# Designing a minibinder against CheV

The target was the chemotaxis protein CheV from Campylobacterales.

Target sequence: MQMYFDTMQKHEDIHASVDYMTRSHLRNVMQLAIFHTSNRQLYAINISKIQSFVIKEEVEMLQSPTKNPYVIGMVNLRGEVISVVDFDLWIGESADMDEKRIIIICNYNQKKIGILVRDILKIEEKQSTELTVPGNKDPKISYVTMVDTESGKRSCIIFDAEKLLFDTHLGTDIGKTTIYDIDTYEMHEKISSNKKVLIAEDSQIVIEKLHQFFTKTDLDYEIYDNGEVLIERIRELGPEPIGLIVTDIEMPVRNGYQVIKFLKSEKEFASIPVLSLTSMTNQGVLDKVRQLGAIDLINKSDLDKLFNYLKTILHKERNL

Starting binder sequence: QSVKEEAEEEFEELLKRVAKRTGMDRDEVREIRREFNERVDEVDEEDPHPVILEIMLALIRFLR

Predicted structure:
């Protein structure tokens, strides 16, 4: 039996790694929990989405009332009932349930969801240059990277958590119209402006839904799939034609915090309003985006709030 | 509650379960908790979340 202290002492650079990791919101990096499927394929999730890990055998799995094919049940953690997604089922693997031992507890929309996986290999930091966008677009895949294992370097898939939320219907909120329900969203008035809206979002499913949303407006808009390309576009345009920036937070090339910091640290851009649009709304994220100078943090589950901000910010802003 | 406080509660619950399952004595539990607190304090309070998750993983591996 290996003592915990021996494990931590063997990671001599853990103090330096921890210091580097805790400042990652200001760097071009992504901190990943690497996990196995039942077929020992490697996948990863950004740890900013993770609340905790639970051992499946330590909790009672209750039957879910939903009929979603990927939701296998629920667990009760200290009075909170959490739906559990079988990751293997979601990616289309057929696998033995006895091989799945860890539930990753994730925070979305002020709720928790569980993702059942085989095992967690490690937490690892990846530079944005270590992430590749696959040539054949699969909406479940955000990036591919390489991970060192005992058997050598292996490919690892960073899955699109927004696509998982969409497919499982766990990204919804009662009484609100989510970005995922845009097909049924009725926009009762048009917004017009002579200013552009620039958007950064790296999830293909969210980009698709944002196009559907903004197509229902009369606004001139552009969507970019990373923060660096967005910043480059902002510099190219200059401040005058830009009425609003909308940025997701969790992006590897330039994250939303870095986008906000860039805008607010540059005098010529500092007056441009900035909104964050995210699936992860908590007080810590809200405080940080406001501290950096964003107007607000908007949940992707609340299209009415987004629409109202567009109306308030852009209505008559540039009528000379 | 803050994300840090909630994660610390998760650590304590996991530590208790691991200690019970493995028969870990009070001195071992105290030493693990001391190491946890020391490492969390070393991150300048900006965001200890990655450290907390890594320690939780180490505890889970201890059961394997």
């Amino acid at each position: 039996m290996q003592m915990y202290f021996d494990t931590m002492q063997k990671h001599e650079d853990i103090h330096a790694s921890v210091d580097y990791m805790t400042r990652s919101h200001l760097r071009n990096v992504m901190q990943l929990a690497i996990f196995h499927t039942s077929n020992r394929q490697l996948y990863a999730i950004n740890i900013s989405k993770i609340q905790s890990f639970v051992i499946k055998e330590e909790v009672e799995m209750l039957q879910s009332p939903t009929k979603n094919p990927y939701v296998i049940g629920m667990v009760n953690l200290r009075g909170e009932v959490i739906s559990v997604v079988d990751f293997d089922l979601w990616i289309g693997e057929s696998a033995d349930m006895d091989e799945k031992r860890i539930i990753i507890i994730c925070n979305y929309n002020q709720k928790k969801i569980g993702i059942l996986v085989r095992d967690i290999l490690k937490i690892e930091e990846k530079q944005s240059t270590e992430l590749t966008v696959p040539g054949n677009k699969d909406p479940k895949i955000s990036y591919v990277t390489m991970v060192d294992t005992e058997s050598g370097k292996r490919s690892c898939i960073i899955f699109d958590a927004e696509k998982l939320l969409f497919d499982t219907h766990l990204g919804t909120d009662i009484g609100k119209t989510t970005i995922y329900d845009i097909d049924t969203y009725e926009m009762h008035e048009k917004i017009s402006s002579n200013k552009k809206v620039l958007i950064a979002e790296d999830s293909q499913i969210v980009i698709e839904k944002l196009h559907q949303f903004f197509t229902k407006t009369d606004l001139d808009y552009e969507i970019y799939d990373n923060g660096e390309v967005l910043i480059e576009r902002i510099r190219e345009l200059g401040p005058e034609p830009i009425g609003l920036i909308v940025t997701d937070i969790e992006m590897p090339v330039r994250n939303g915090y870095q986008v906000i910091k860039f805008l607010k640290s540059e005098k010529e851009f500092a007056s441009i309003p900035v909104l964050s649009l995210t699936s992860m709304t908590n007080q810590g994220v809200l405080d940080k985006v406001r501290q950096l100078g964003a107007i607000d943090l908007i949940n992707k589950s609340d299209l009415d709030k987004l629409f109202n901000y567009l109306k308030t910010i852009l209505h008559k802003e540039r009528n000379l | 509650q803050s994300v840090k406080e909630e994660a610390e509660e998760e650590f304590e619950e996991l530590l208790k379960r691991v200690a019970k399952r493995t028969g870990m004595d009070r001195d071992e539990v105290r030493e693990i908790r001391r190491e946890f607190n020391e490492r969390v304090d070393e991150v300048d309070e900006e965001d200890p979340h990655p450290v907390i998750l890594e320690i939780m993983l180490a505890l889970i591996r201890f059961l394997r």

All structures and binding effects were computed, and none was tested by experiment.

## 1. A7Q/R39E

The A7Q/R39E variant had lower predicted affinity than the starting design, which remained the current lead. Originally, binder Ala7 in helix 1 grazed target Gln51, and Arg39 in helix 2 hydrogen-bonded to target His15. The variant could not be placed reliably, so neither mutation could be singled out.

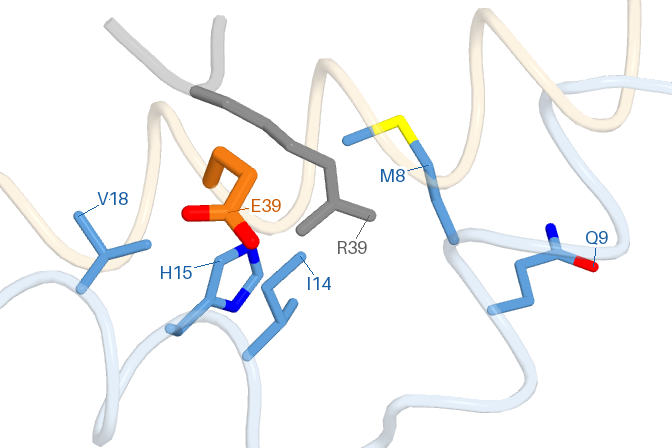
R39E overlaid on the earlier pose near target Ile14, His15 and Val18, with the old side chain gray, the new one orange and target residues blue. Only one of the repeated predictions is pictured each time, with dashes for its possible hydrogen bonds; the description keeps to bonds found in a majority of the models.

## 2. R17S/H49Q

With R17S/H49Q, the modelled interface improved, and this variant became the current lead. Binder Ser17 in helix 1 rested against target Glu58, which arginine had only brushed. In helix 3, His49 had hydrogen-bonded to the backbone of target Ile47 and Ile50; Gln49 bonded to that of Ile50 and Gln51. A flexible amide may suit this exposed backbone, although either mutation could explain the gain.

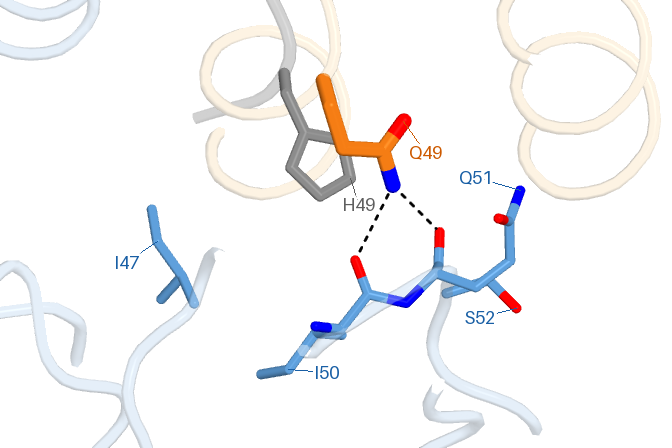
H49Q beside target Ile47, Ile50, Gln51 and Ser52.

## 3. E54A

E54A left predicted affinity essentially unchanged and was not kept. In binder helix 3, Glu54 had lain against target Met21 and Ile123, whereas alanine reached only Met21. The carboxylate apparently contributed little among these nonpolar neighbours, or small gains elsewhere offset its removal.

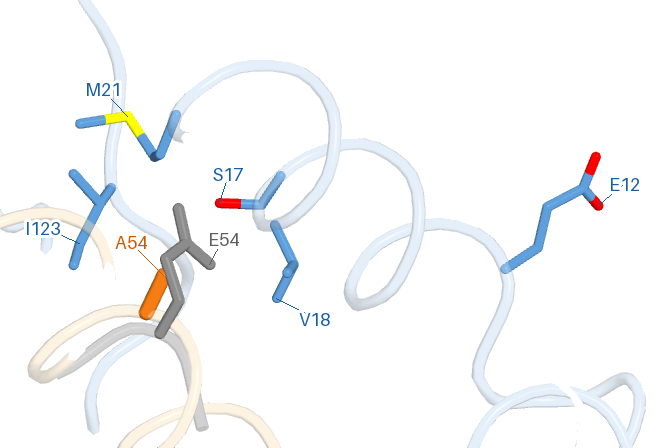
E54A with target Val18, Met21 and Ile123.

## 4. E31F/M56E

Predicted affinity decreased with E31F/M56E, and the current lead stayed. Binder position 31 in helix 2 had no stable target contact before or after. In helix 3, Met56 had packed against target Ser52; glutamate instead hydrogen-bonded to the Phe53 backbone, and the binder shifted. Partly burying a charge against this strand may have been costly, though M56E was not tested alone.

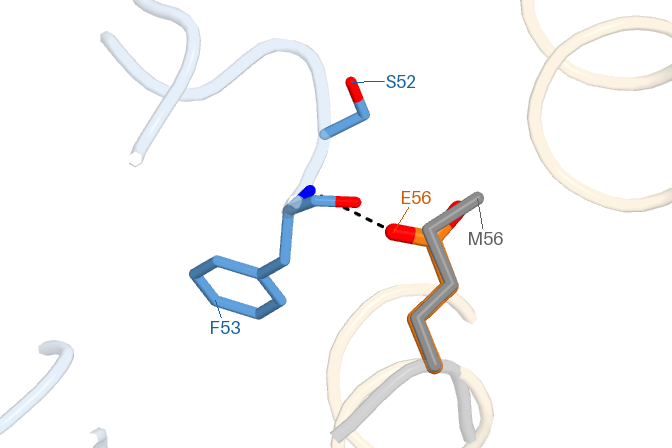
M56E near target Ser52 and Phe53, with the old binder overlaid on the new pose.

## 5. E9Q

E9Q made no appreciable difference to the modelled interface and was set aside. Binder Glu9 in helix 1 had only skimmed Arg78 in a target loop, while glutamine packed against it. Trading a charge for closer contact seemed an even exchange.

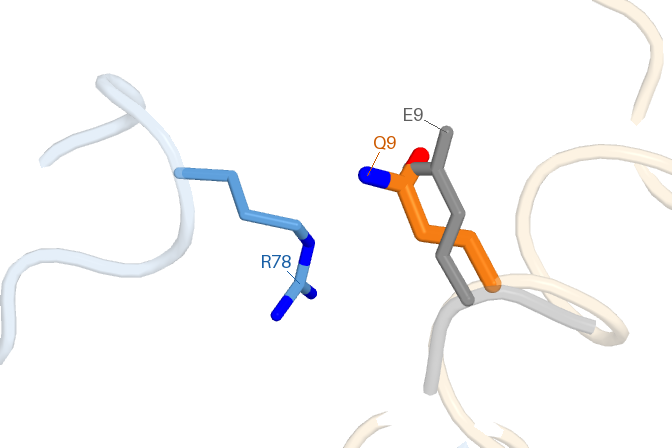
E9Q next to target Arg78.

## 6. M56Y/L63I

M56Y/L63I caused a large decrease in predicted affinity and was discarded. In binder helix 3, Met56 and Leu63 had rested on target Ser52 and Ile55, respectively, but the variant had no dependable pose. A rigid ring or a β-branched side chain might fit poorly against this strand; their effects could not be separated.

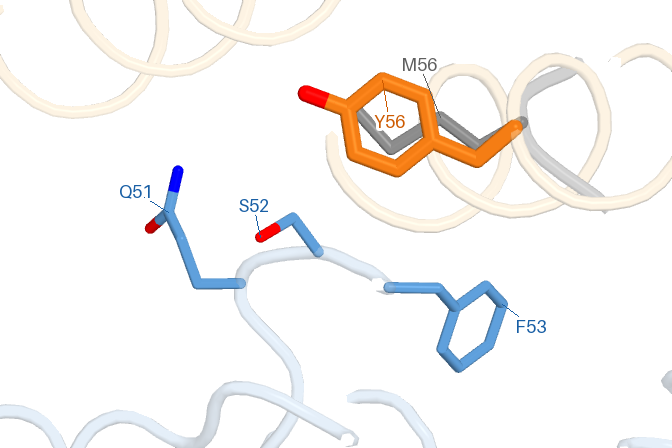
M56Y with target Gln51, Ser52 and Phe53.

## 7. R21K/E35K

Under R21K/E35K, the modelled interface deteriorated, so the current lead was retained. Lysine preserved the salt bridge from position 21 in binder helix 1 to target Glu58, and position 35 in helix 2 still lacked a steady partner. The pose moved, separating binder Arg39 from target His15 and binder Val51 from target Val18. Contacts at the mutated sites did not explain the decline.

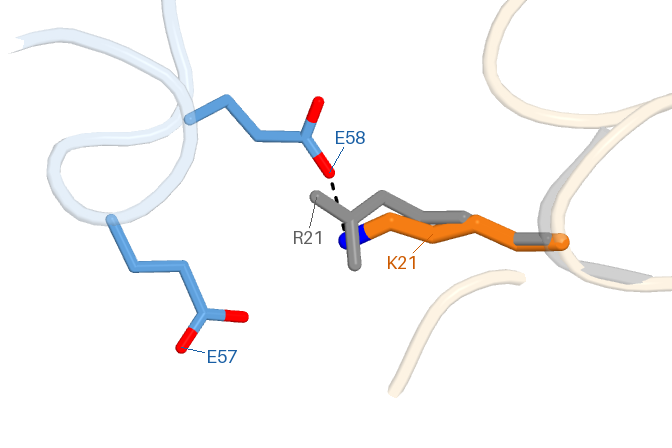
R21K near target Glu57 and Glu58, with the old binder overlaid on the new pose.

## 8. R39P

R39P sharply decreased predicted affinity and was dropped. Binder Arg39 had leaned on target His15, whereas the proline variant found no reliable placement. Proline lacks a backbone amide hydrogen and restricts backbone geometry, so it probably disrupted helix 2.

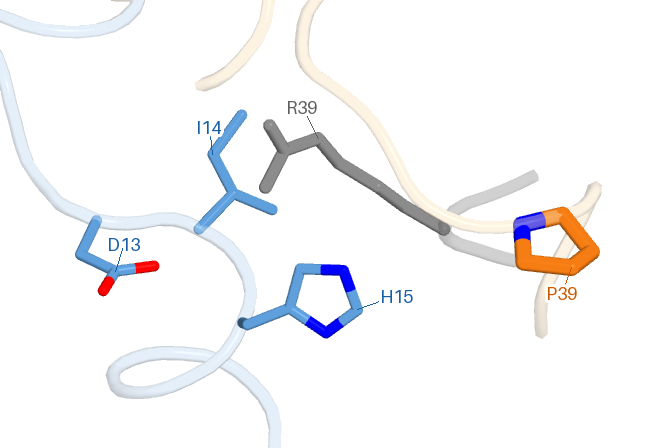
R39P overlaid on the earlier pose near target Asp13, Ile14 and His15.

## 9. L53V/F62M

For L53V/F62M, predicted affinity increased, making it the current lead. In binder helix 3, Val53 kept leucine's contacts with target Ile47, Ile50 and Phe53. Phe62 had touched target Thr7; Met62 instead packed on target Lys10 and formed a backbone hydrogen bond with it.

In helix 1, binder Leu14 gained contact with target Phe53, Arg21 with target Ile55, and Lys20 formed a salt bridge to target Glu58. Slimmer side chains may have let the helices settle closer, though neither mutation was isolated.

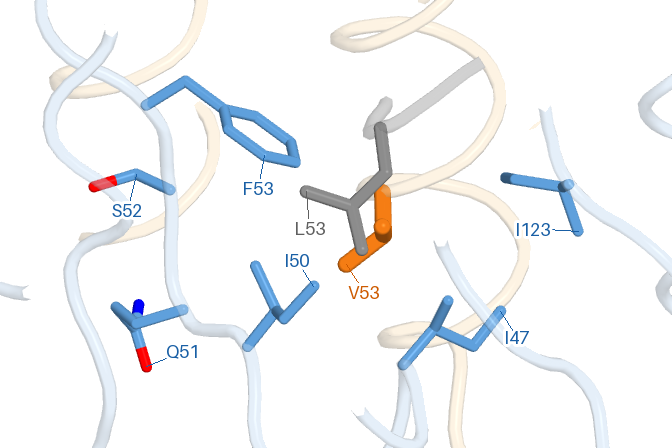
L53V among target Ile47, Ile50, Phe53 and Ile123.

## 10. R21Q/R39I

R21Q/R39I gave about the same predicted affinity and was not adopted. Binder Gln21 replaced arginine's salt bridge to target Glu58 with a hydrogen bond and lost contact with Ile55. Binder Ile39 touched only target Val18, giving up His15 and Asp19. Neither arginine appeared essential, which suggested that proline's earlier effect went beyond removing a charge.

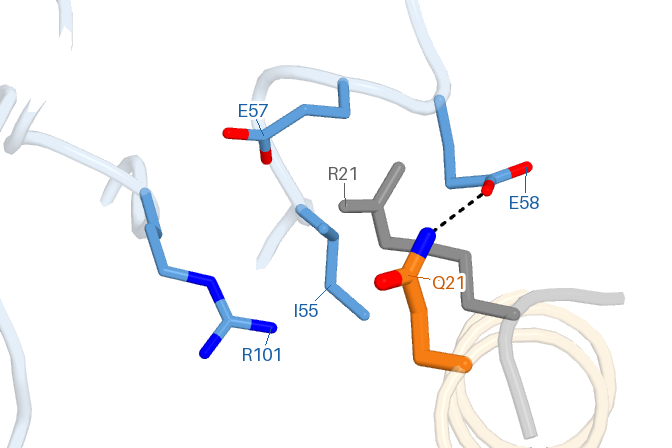
R21Q with target Ile55, Glu57, Glu58 and Arg101.

## 11. E6Q/E28V

The modelled interface held steady with E6Q/E28V, and the current lead stood. In binder helix 1, Gln6 lost glutamate's salt bridge to target Lys112. In helix 2, Val28 gave up packing on target Tyr4 and a hydrogen bond to Thr7. These polar contacts may have been worth little because water competes for the same groups.

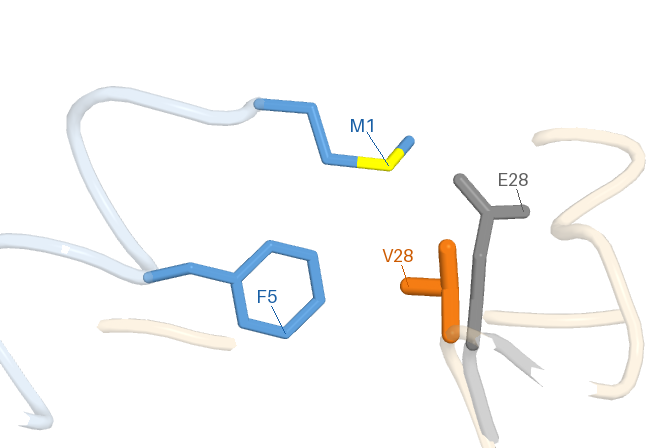
E28V near target Met1 and Phe5, with the old binder overlaid on the new pose.

## 12. E10D

E10D increased predicted affinity and was carried forward in the current lead. In binder helix 1, aspartate kept glutamate's hydrogen bond to target Gln51, packing on Ser52 and salt bridge to Arg78, but lost the bridge to Lys112 and packing on Gln51. Binder Glu9 also settled against target Arg78. The shorter acid may have held its remaining partners with less loss of flexibility.

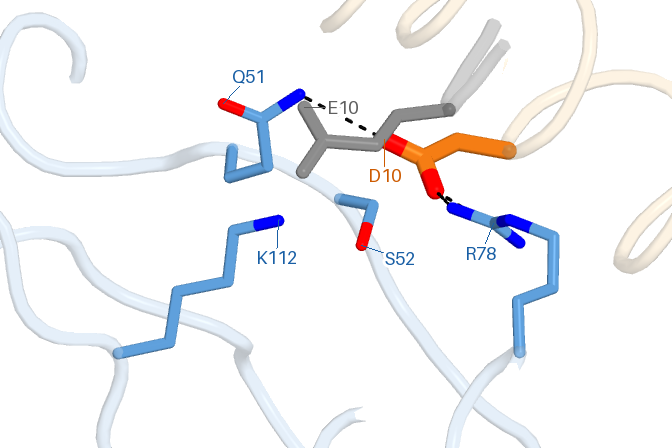
E10D with target Gln51, Ser52, Arg78 and Lys112.

## 13. E46D/A58M

With E46D/A58M, predicted affinity barely moved, and neither mutation was kept. In a binder loop, Glu46 had grazed target Thr22; in the shifted pose, Asp46 lay near the like-charged target Asp287. Met58 in binder helix 3 reached target Ile14, whereas alanine had only brushed Thr7 and His11. Repulsion and added packing may have cancelled.

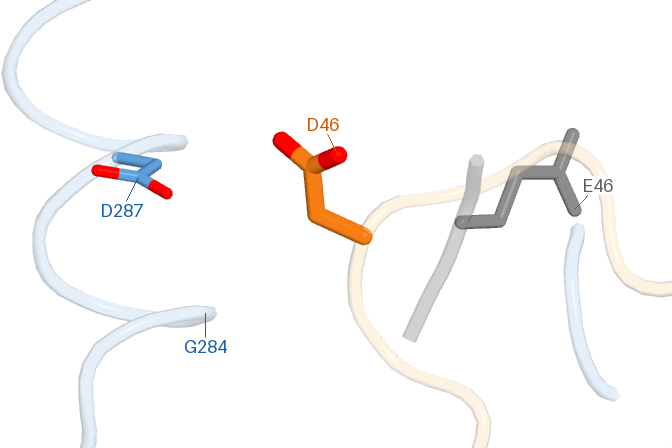
E46D near target Gly284 and Asp287, with the old binder overlaid on the new pose.

## 14. L57I

L57I improved the modelled interface and became the current lead. In binder helix 3, isoleucine retained leucine's contacts with target Ile120 and Ile123 and also reached Phe53. One turn along, binder Arg61 gained packing on target Leu121. Since the two side chains are isomers, the benefit probably came from a better match in shape to this hydrophobic patch.

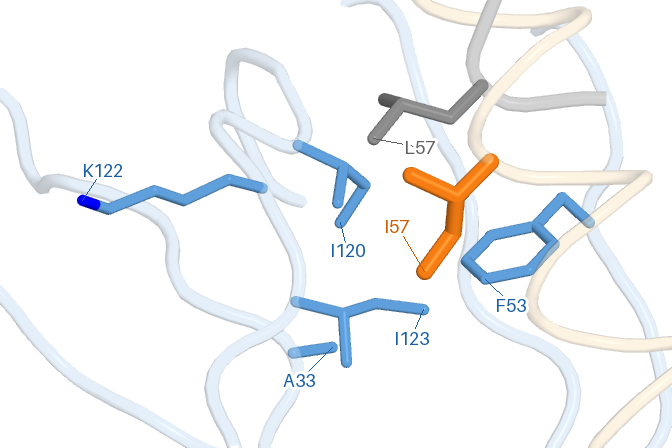
L57I among target Ala33, Phe53, Ile120 and Ile123.

## 15. E42Q/E54R

E42Q/E54R produced no clear change in predicted affinity and was passed over. Binder position 42 in helix 2 remained without a lasting partner. Binder Glu54 had touched target Ile14 and Ile123. In a shifted pose, Arg54 kept Ile123, packed on target Met21, Gln31 and Ile47, hydrogen-bonded to Gln31 and formed a salt bridge with Glu125. The cost of desolvating and immobilizing arginine may have offset these additions.

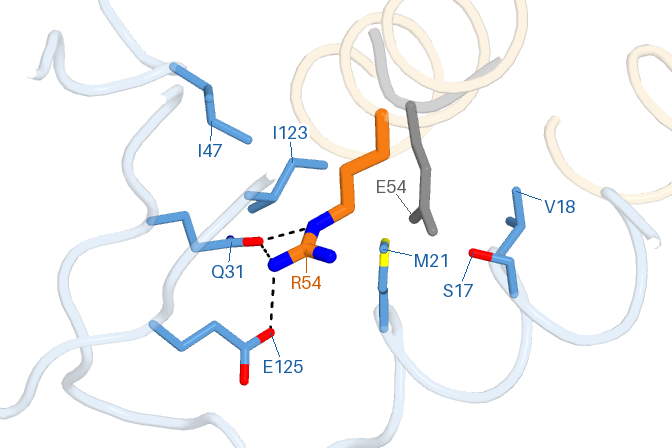
E54R with target Met21, Gln31, Ile47, Ile123 and Glu125.

## 16. E38R

After E38R, the modelled interface was much as before, and the current lead remained. Neither side chain at this position in binder helix 2 engaged the target consistently, which probably explained why reversing the charge mattered little.

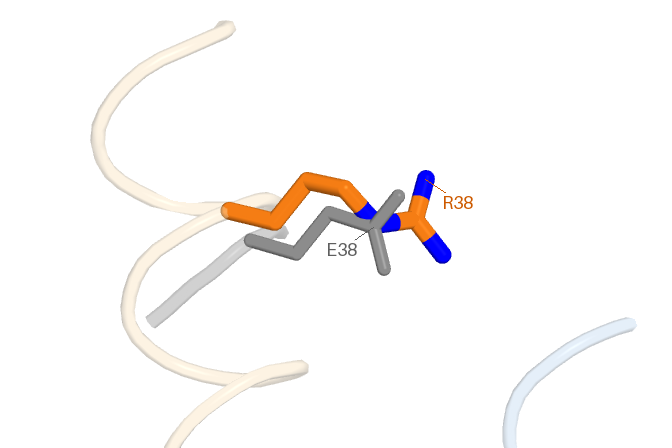
E38R, with no target residue close enough to be drawn.

## 17. E54R

E54R alone also left predicted affinity about level and was not retained. Binder Arg54 exchanged glutamate's contact with target Ile14 for Ser17, kept Ile123, and again bonded to Gln31 and Glu125. With glutamate, alanine and arginine all performing similarly, the position appeared tolerant.

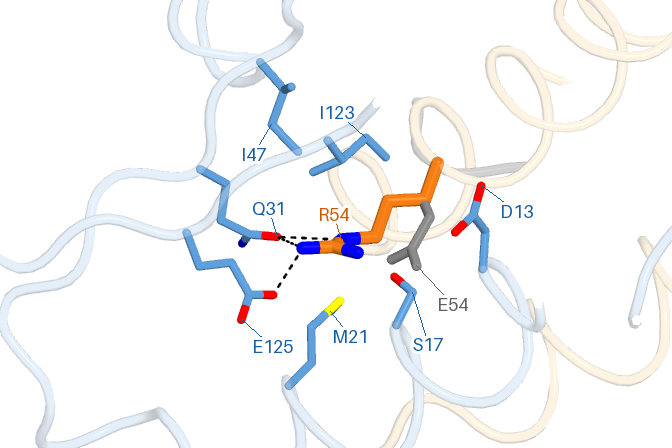
E54R with target Ser17, Gln31, Ile123 and Glu125.

## The final design

The best design was the lead from variant 14, combining E10D/R17S/H49Q/L53V/L57I/F62M. Its predicted affinity was far higher than the starting design's, and its interface was modelled with confidence.

Final binder sequence: QSVKEEAEEDFEELLKSVAKRTGMDRDEVREIRREFNERVDEVDEEDPQPVIVEIMIALIRMLR

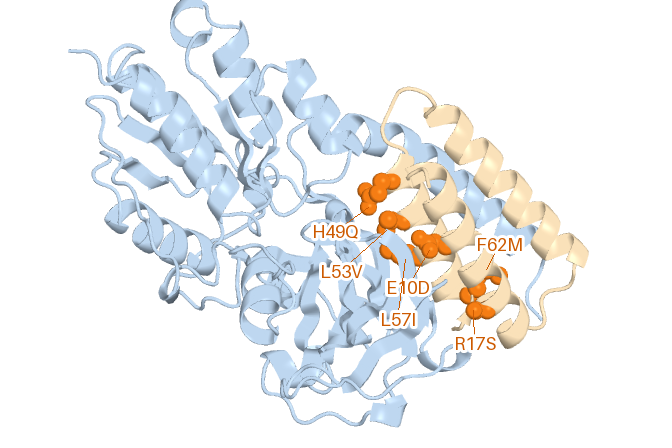
The final complex, with the target pale blue, the binder pale orange and side chains differing from the start as orange spheres.

## What this target wants from a binder

The predictions favor a closely fitted aliphatic face on binder helix 3. Val53, Ile57 and Ile60 surrounded target Phe53 and extended to Ile47, Ile50, Ile102, Ile120 and Ile123. Binder Met56 and Leu63, with Leu14 from helix 1, covered the target strand from Ser52 to Ile55. Isoleucine outperformed leucine at binder position 57, while Val53 and Met62 were favored as a pair.

Around this core, the models favor a short acid at binder position 10, facing target Gln51 and Arg78, and hydrogen-bond donors at binder positions 49 and 61 for exposed target backbone. Target Glu58 was met by a small serine at binder position 17 and basic side chains at 20 and 21, although glutamine was tolerated at 21. Extra polar contacts from binder position 54 brought no predicted benefit.

The predictions argue most clearly against proline at binder position 39. They also disfavor A7Q/R39E, R21K/E35K and the pairs that put glutamate or tyrosine at position 56, although the responsible mutation in each pair remained uncertain.